The surface we are covering belongs to alpha-ketoglutarate-dependent dioxygenase alkB homolog 3 from Branchiostoma. It is a mostly helical patch, with nonpolar side chains bordered by acids, glutamines and histidines. Against it sits a 64-residue minibinder, two helices joined by a loop.

Here is the target: MQSSKDKRRRLRLQGSRAVQAGKPVKPFGGPGRGRGGGAVGGGGQQQQTPGYSGDDNSRSSAEPRQMRGSKPTWLEKDERLGEKSFVFHQPTKAIRKPPDPKVIKEDGVFEISSSPSGVSRLRYFPHFVDPKEADWMFDQLEAEIPWRQRKGIDREGVEYLQPRLTAWFGEIPYSYSRLTHEANPHWHPIVTMLRDHITQSCGHTFNSVLCNLYRDDKDSIAWHSDNEYSLRKNPIIASLTLGAIRTFELRKNPPPEEDGDYTYTERVKIPLNHGSLLIMEGATQEDWQHRVPKEYHDRGARINLTFRTIYPEEES

And here is the starting binder: MSRAEEIAYLEALERYLEAQIEEQKREWRENRKQHPVSDRTNRLVLEFLRKRLRRARERLRRLS

Modelled complex:
């Protein structure tokens, strides 16, 4: 058998051509922590339980039997049981329904919300890098980036292993999720080239990159916003994808009276293609959260390069 | 994008790619002994930048 590097290459090619059903590049032995929180993809679970969206496949599982054919055949058969039959009434008032997620697949500029904080805007370039160029970029970055699996700290202060690998380049330290990346000014040349290519396309300069490697379908990143003070207000954030497709999800923050309840808020889903660029701007980090949920079918590896402008701490 | 705006963009892109190619050659020369980035990677980066530069110049010729 060829090396694991060759297996990863074949999986990426499958993902590039066949829309991402490839096998994991490396066997992942341990159970994913995201199963408890990340087993759910878009909308459905929040419809039934207030709180997190928890929106992945479990929502569809909860509803298919009742919704298919939705007609109670047994209720019609129960006419012979007329003395015990149920009478179903439609509610007299409309029941509040979760909105269907919006799916972004095409090149474009999308204003996904407007609020006193401003307009939240996404720019999507699904073909920013040609697939063949993206292939060799993936190969070299996977081999040459100093990937590490780092520990995060959850809201209760408990340490956990992040379900992905990371590396960081930038002149100053950067902190997120209570994890600090030390300054690292020695940018990989592919990453420098891609940063500059993005700058030339969008007119914005970046001084940092967080590199993420999702090894397979079990790797993920939880719901969050990029709202650290070092990013200032309304950051422009450029996210480049190499390798397997993964769904990027956004959920709108609820109004203050419904704080913490995402059941009825807007959602956006973006299948991030090999070689694609997503730019988040305006009030997106103020008004939305985003994630990459774990998936429950084989996925090859994905590299994400997230470019930001980091400002040094001002003297207090 | 108007024709004039596209020409200005491509001229800026041309200058940028020329500078990037020189920077990449410099970085490769200065870092070749420090094995974190392979010669293959540095060559592929240069080839990609040169390809982009050729495309920008060709489009400029057609707009001119």
């Amino acid at each position: 058998m060829q090396s694991s590097k060759d297996k990863r290459r074949r999986l990426r090619l499958q993902g590039s051509r066949a829309v991402q059903a490839g096998k994991p590049v490396k066997p992942f032995g341990g159970p994913g922590r995201g199963r408890g929180g990340g087993a759910v993809g878009g909308g459905g679970q929040q419809q039934q339980t207030p709180g997190y969206s928890g929106d992945d496949n479990s929502r569809s599982s909860a509803e298919p039997r009742q919704m298919r054919g939705s007609k109670p055949t047994w209720l019609e058969k129960d006419e012979r049981l007329g003395e015990k039959s149920f009478v179903f009434h439609q509610p007299t008032k409309a029941i509040r329904k979760p909105p269907d997620p919006k799916v972004i697949k095409e090149d474009g500029v999308f204003e996904i919300s407007s609020s006193p904080s401003g307009v939240s805007r996404l720019r999507y370039f699904p073909h920013f890098v040609d697939p063949k160029e993206a292939d060799w970029m993936f190969d070299q970055l996977e081999a040459e980036i100093p990937w590490r699996q780092r520990k995060g700290i959850d809201r209760e202060g408990v340490e956990y292993l992040q379900p992905r690998l990371t590396a960081w380049f930038g002149e100053i330290p950067y902190s997120y999720s209570r994890l600090t990346h030390e300054a690292n000014p020695h940018w990989h040349p592919i990453v420098t080239m891609l940063r500059d290519h993005i700058t030339q396309s969008c007119g914005h300069t970046f001084n940092s990159v967080l590199c993420n490697l999702y090894r397979d379908d079990k790797d993920s990143i939880a719901w969050h916003s990029d709202n650290e003070y070092s990013l200032r207000k309304n950051p422009i954030i450029a996210s480049l994808t190499l390798g397997a497709i993964r769904t990027f999800e956004l959920r709108k923050n609820p109004p203050p009276e419904e704080d913490g309840d995402y059941t009825y808020t807007e959602r956006v889903k973006i299948p991030l293609n090999h070689g694609s660029l997503l730019i988040m701007e305006g009030a997106t980090q103020e008004d939305w959260q985003h994630r990459v949920p774990k998936e429950y079918h084989d996925r090859g590896a994905r590299i994400n390069l997230t470019f930001r402008t980091i400002y040094p701490e001002e003297e207090s | 994008m108007s024709r004039a705006e596209e020409i200005a963009y491509l001229e800026a892109l041309e200058r940028y790619l020329e500078a990037q190619i020189e920077e990449q050659k410099r970085e490769w020369r200065e870092n070749r002994k420090q094995h974190p980035v392979s010669d293959r990677t540095n060559r592929l980066v240069l080839e990609f930048l040169r390809k982009r530069l050729r495309r920008a110049r060709e489009r400029l010729r057609r707009l001119s």

Nothing here is measured in a lab: every structure is predicted, and every effect is judged by computation. Each candidate is compared with the parent sequence, the best design so far, and only improvements carry forward. Residues numbered above 100 always belong to the target.

## Candidate 1: R52T

We begin in the binder's second helix with R52T, which is predicted to be neutral. The arginine rests against target H197 and hydrogen bonds to it, while the shorter threonine makes no lasting contact. That interaction appears dispensable.

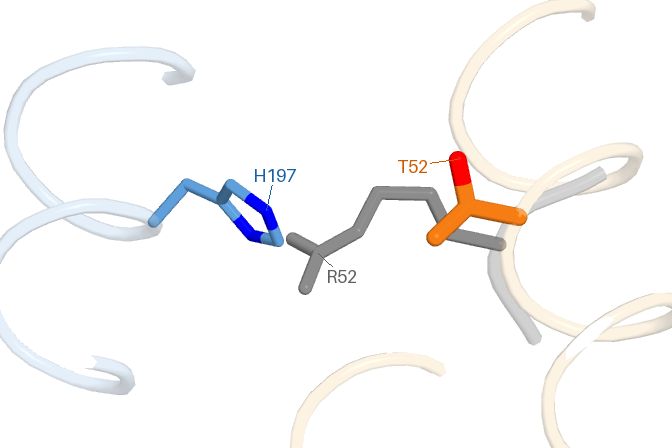
R52T beside target H197, with the old side chain in gray, the new one in orange and the target in blue. These views use one predicted model apiece and draw its polar contacts as dashes; the discussion ignores those that don't recur across predictions.

## Candidate 2: Q20N and L49F

With Q20N in the first helix and L49F in the second, predicted affinity holds steady. Asparagine only grazes target D196, where glutamine sat closely, and phenylalanine takes over leucine's contact with M193. Binder R52 trades its hydrogen bond to H197 for a salt bridge with E133, while the first helix loses some packing. Gains and losses may cancel.

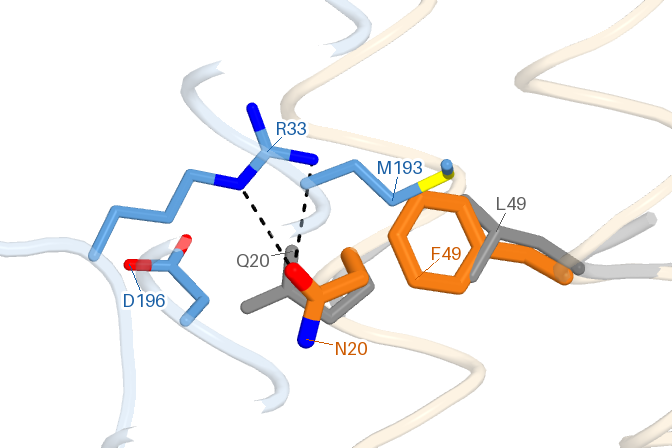
Q20N and L49F near target M193 and D196, with the old binder laid onto the new pose.

## Candidate 3: Y9A

Y9A, early in the first helix, leaves the modelled interaction about the same. Tyrosine only brushes target Q200 in this parent sequence, so alanine probably gives up little by losing touch.

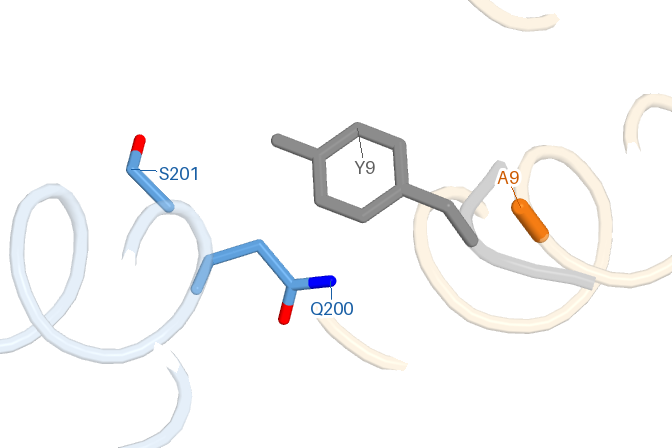
Y9A with target Q200 and S201.

## Candidate 4: H35T and E47R

Next come H35T in the loop and E47R in the second helix, and predicted affinity increases. Neither old residue holds a target contact, nor does the threonine, and the arginine merely skims W136. The contacts don't explain the gain. Removing a negative charge near an acidic surface might help, but we cannot credit either substitution alone. Both carry forward.

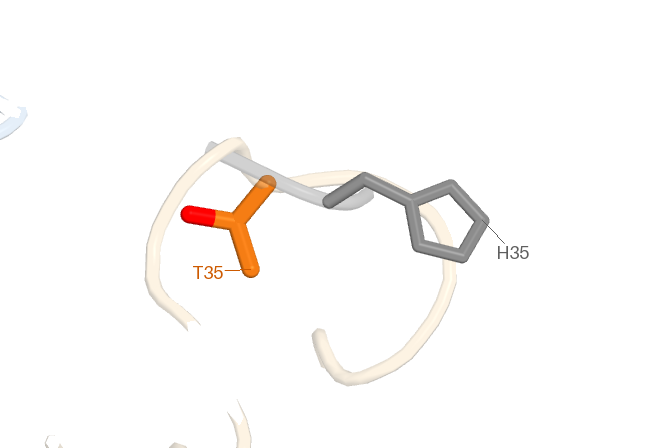
H35T, with no target residue close enough to draw.

## Candidate 5: Y16A

Y16A, in the first helix, is expected to enhance affinity. The tyrosine lies against target D196, whereas alanine just reaches Q200. Perhaps a bulky ring is an awkward neighbour for a carboxylate that prefers water or polar partners. Alanine joins the parent sequence.

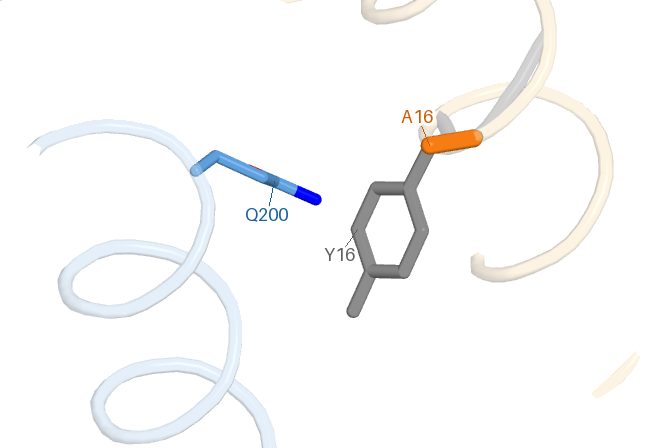
Y16A near target Q200, with the old binder laid onto the new pose.

## Candidate 6: T41K and N42M

Put T41K and N42M into the second helix, and the modelled interaction gets far weaker. Binder T41 hydrogen bonds to target Q140 and E144 while nestling against I190; N42 makes only glancing contact with P189. The candidate cannot be placed reliably, so its contacts are unknown. A long lysine plausibly fits poorly in threonine's niche, though the two substitutions are not separated here.

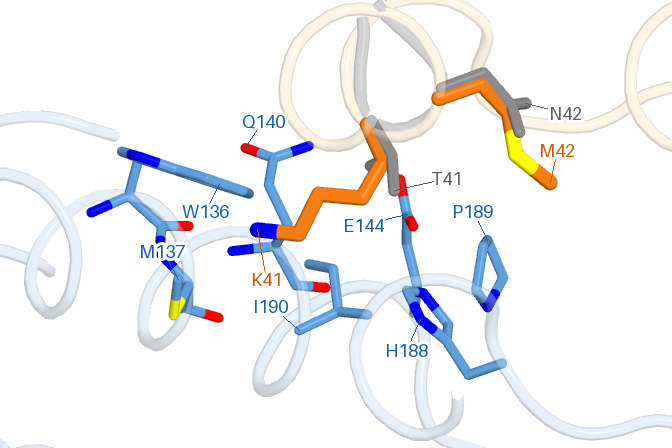
T41K and N42M laid onto the earlier pose, near target Q140, E144, P189 and I190.

## Candidate 7: N42H

N42H alone is predicted to be neutral. Histidine settles more fully onto target P189 than asparagine does, and binder Q24 gains a hydrogen bond to that proline's backbone, without evident benefit. Tolerance here hints that position 41 caused the previous loss.

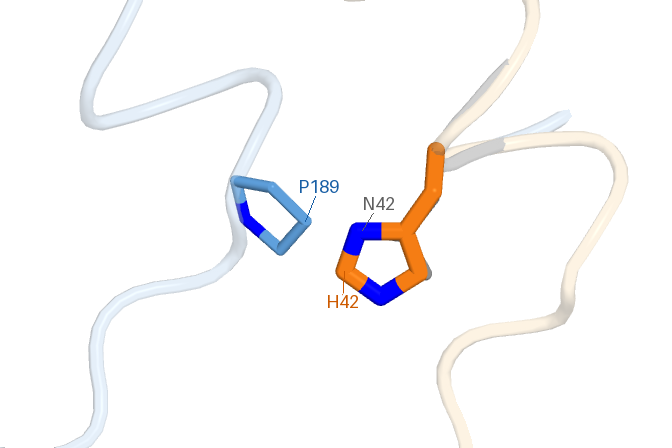
N42H beside target P189.

## Candidate 8: L17Y and L44M

L17Y and L44M, one in each helix, are together expected to hurt. Tyrosine turns a faint contact with target Q200 into packing and a hydrogen bond, and methionine reaches Q140 while keeping W136. But binder Y9 and Q20 lose hydrogen bonds to Q200 and D196 respectively, and R52 loses its packing against H197. The local gains may come at the expense of the wider fit.

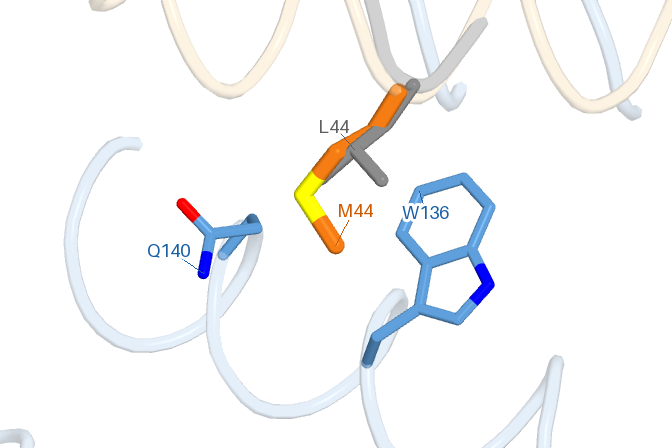
L44M with target W136 and Q140.

## Candidate 9: T41R

With T41R by itself, predicted affinity decreases sharply. No reliable arrangement emerges to replace threonine's contacts with target Q140, E144 and I190. Arginine could in principle pair with the glutamate, so the likely lesson is that size and hydrogen bond geometry matter more here than opposite charge.

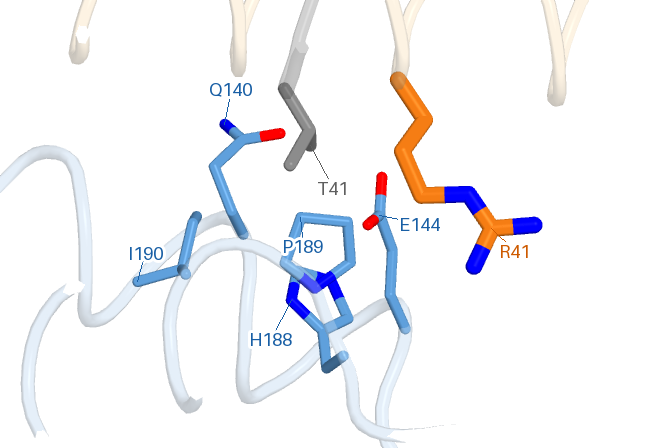
T41R among target Q140, E144, H188, P189 and I190.

## Candidate 10: S38Y

The loop substitution S38Y is predicted to be strongly deleterious. Serine holds target E144 through both backbone and side chain; tyrosine leans on P189 instead. The binder shifts, bringing its N42 against P189, while its Y9 and Q20 lose their hydrogen bonds to the target. The small serine seems to position the whole binder.

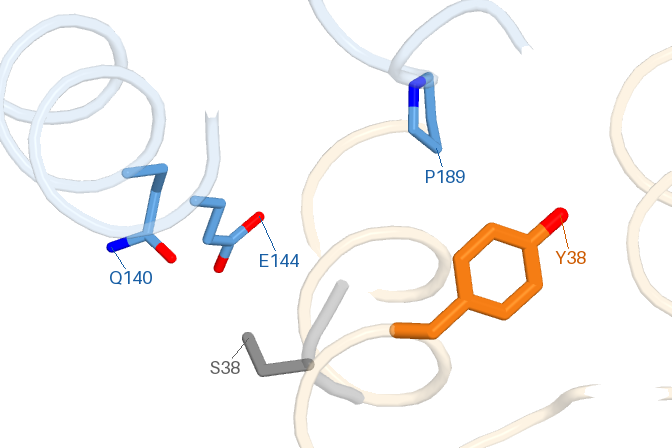
S38Y with target Q140, E144 and P189.

## Candidate 11: P36N

Also in the loop, P36N is expected to leave affinity essentially unchanged. Proline and asparagine both just graze target E144, suggesting a tolerant position on the rim.

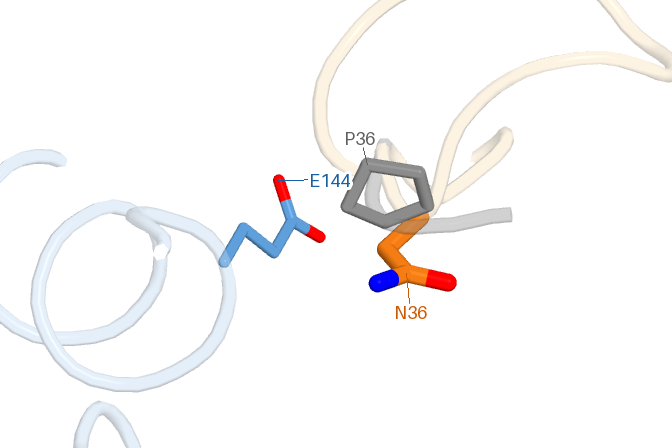
P36N beside target E144.

## Candidate 12: E27W

Back in the first helix, E27W makes the modelled interaction stronger. Glutamate has no lasting partner on the target, but tryptophan lies against P189, and binder L44 gains contact with Q140. Aromatic faces pair well with proline rings, which may explain the benefit. Tryptophan enters the parent sequence.

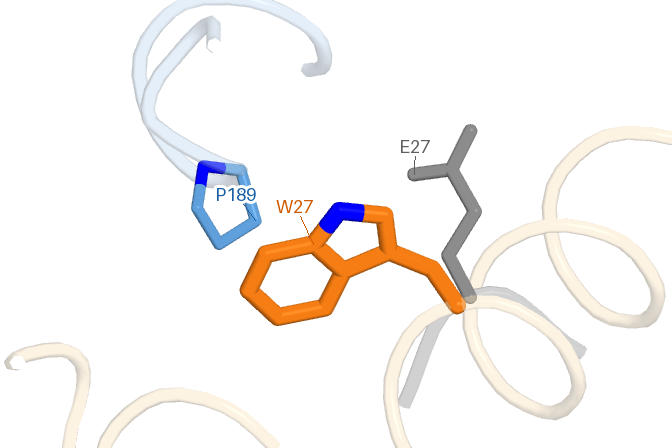
E27W beside target P189.

## Candidate 13: L44I

L44I, in the second helix, is predicted to be neutral. Both isomers cover target W136 and Q140. Binder R40 and T41 gain some packing while Q20 and F48 lose some, apparently an even exchange, and leucine stays.

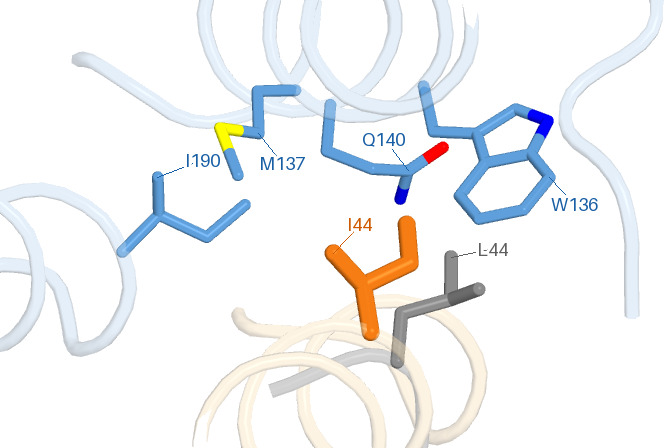
L44I among target W136, M137, Q140 and I190.

## Candidate 14: V37N and T41Y

Combining V37N in the loop with T41Y is expected to reduce affinity greatly. In the parent sequence, valine covers target H188 and P189, and threonine links Q140, E144 and I190. The candidate has no dependable placement. This fits a need for something small at position 41, although losing the nonpolar valine may contribute.

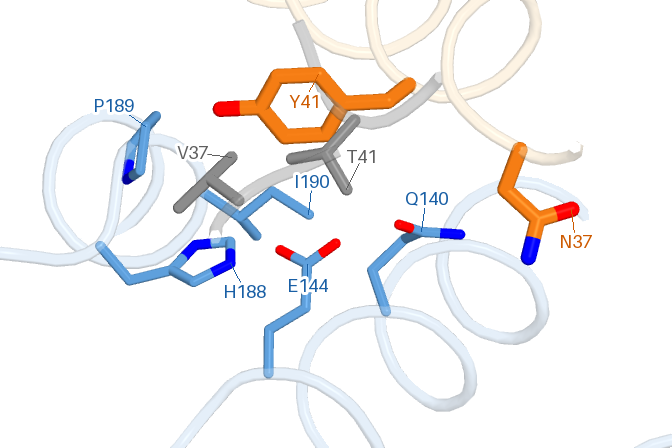
V37N and T41Y with target Q140, E144, H188, P189 and I190.

## Candidate 15: P36N and R47L

When P36N is paired with R47L, predicted affinity hardly moves. Asparagine now hydrogen bonds to the backbone of target E144, leucine drops arginine's faint contacts with E133 and W136, and binder L44 loses Q140. Arginine itself therefore seems inessential at position 47.

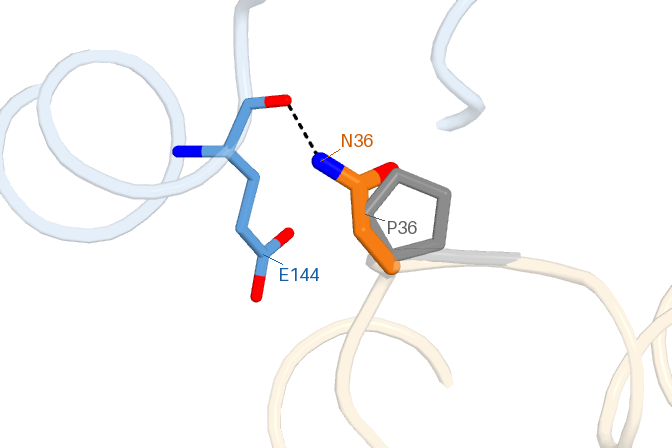
P36N next to target E144.

## What this target wants

The best design carries Y16A, E27W, H35T and E47R, and its modelled interaction is far stronger than the starting binder's.

Its sequence is: MSRAEEIAYLEALERALEAQIEEQKRWWRENRKQTPVSDRTNRLVLRFLRKRLRRARERLRRLS

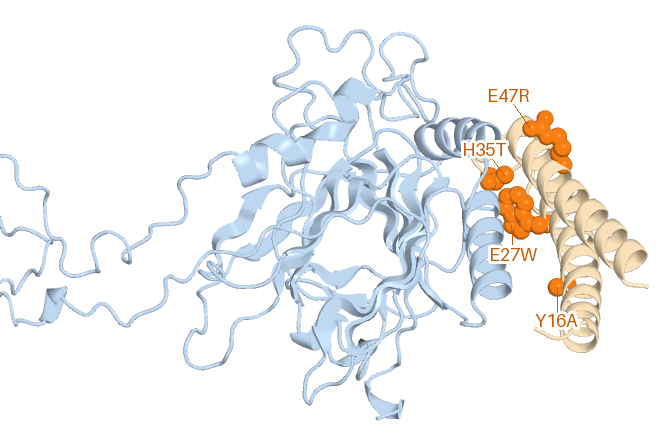
The final complex, with the target pale blue, the binder pale orange and side chains that differ from the start as orange spheres.

Above all, the predictions favor small hydroxyl side chains at binder positions 38 and 41, hydrogen bonding to target Q140 and E144. They also favor tryptophan at 27 against P189, and alanine over tyrosine at 16.

In the modelled interface, binder V37, L44, V45, F48 and L49 form a nonpolar face over target W136, M137, P189, I190 and M193. Around it, binder Y9, Q20 and R52 hydrogen bond to Q200, and K51 pairs with E133. The first three tolerated replacement in the starting design, while V45, F48 and K51 remain untested.

The predictions argue against long or bulky residues at 38 and 41, and against assuming that an added contact helps when it may cost others elsewhere.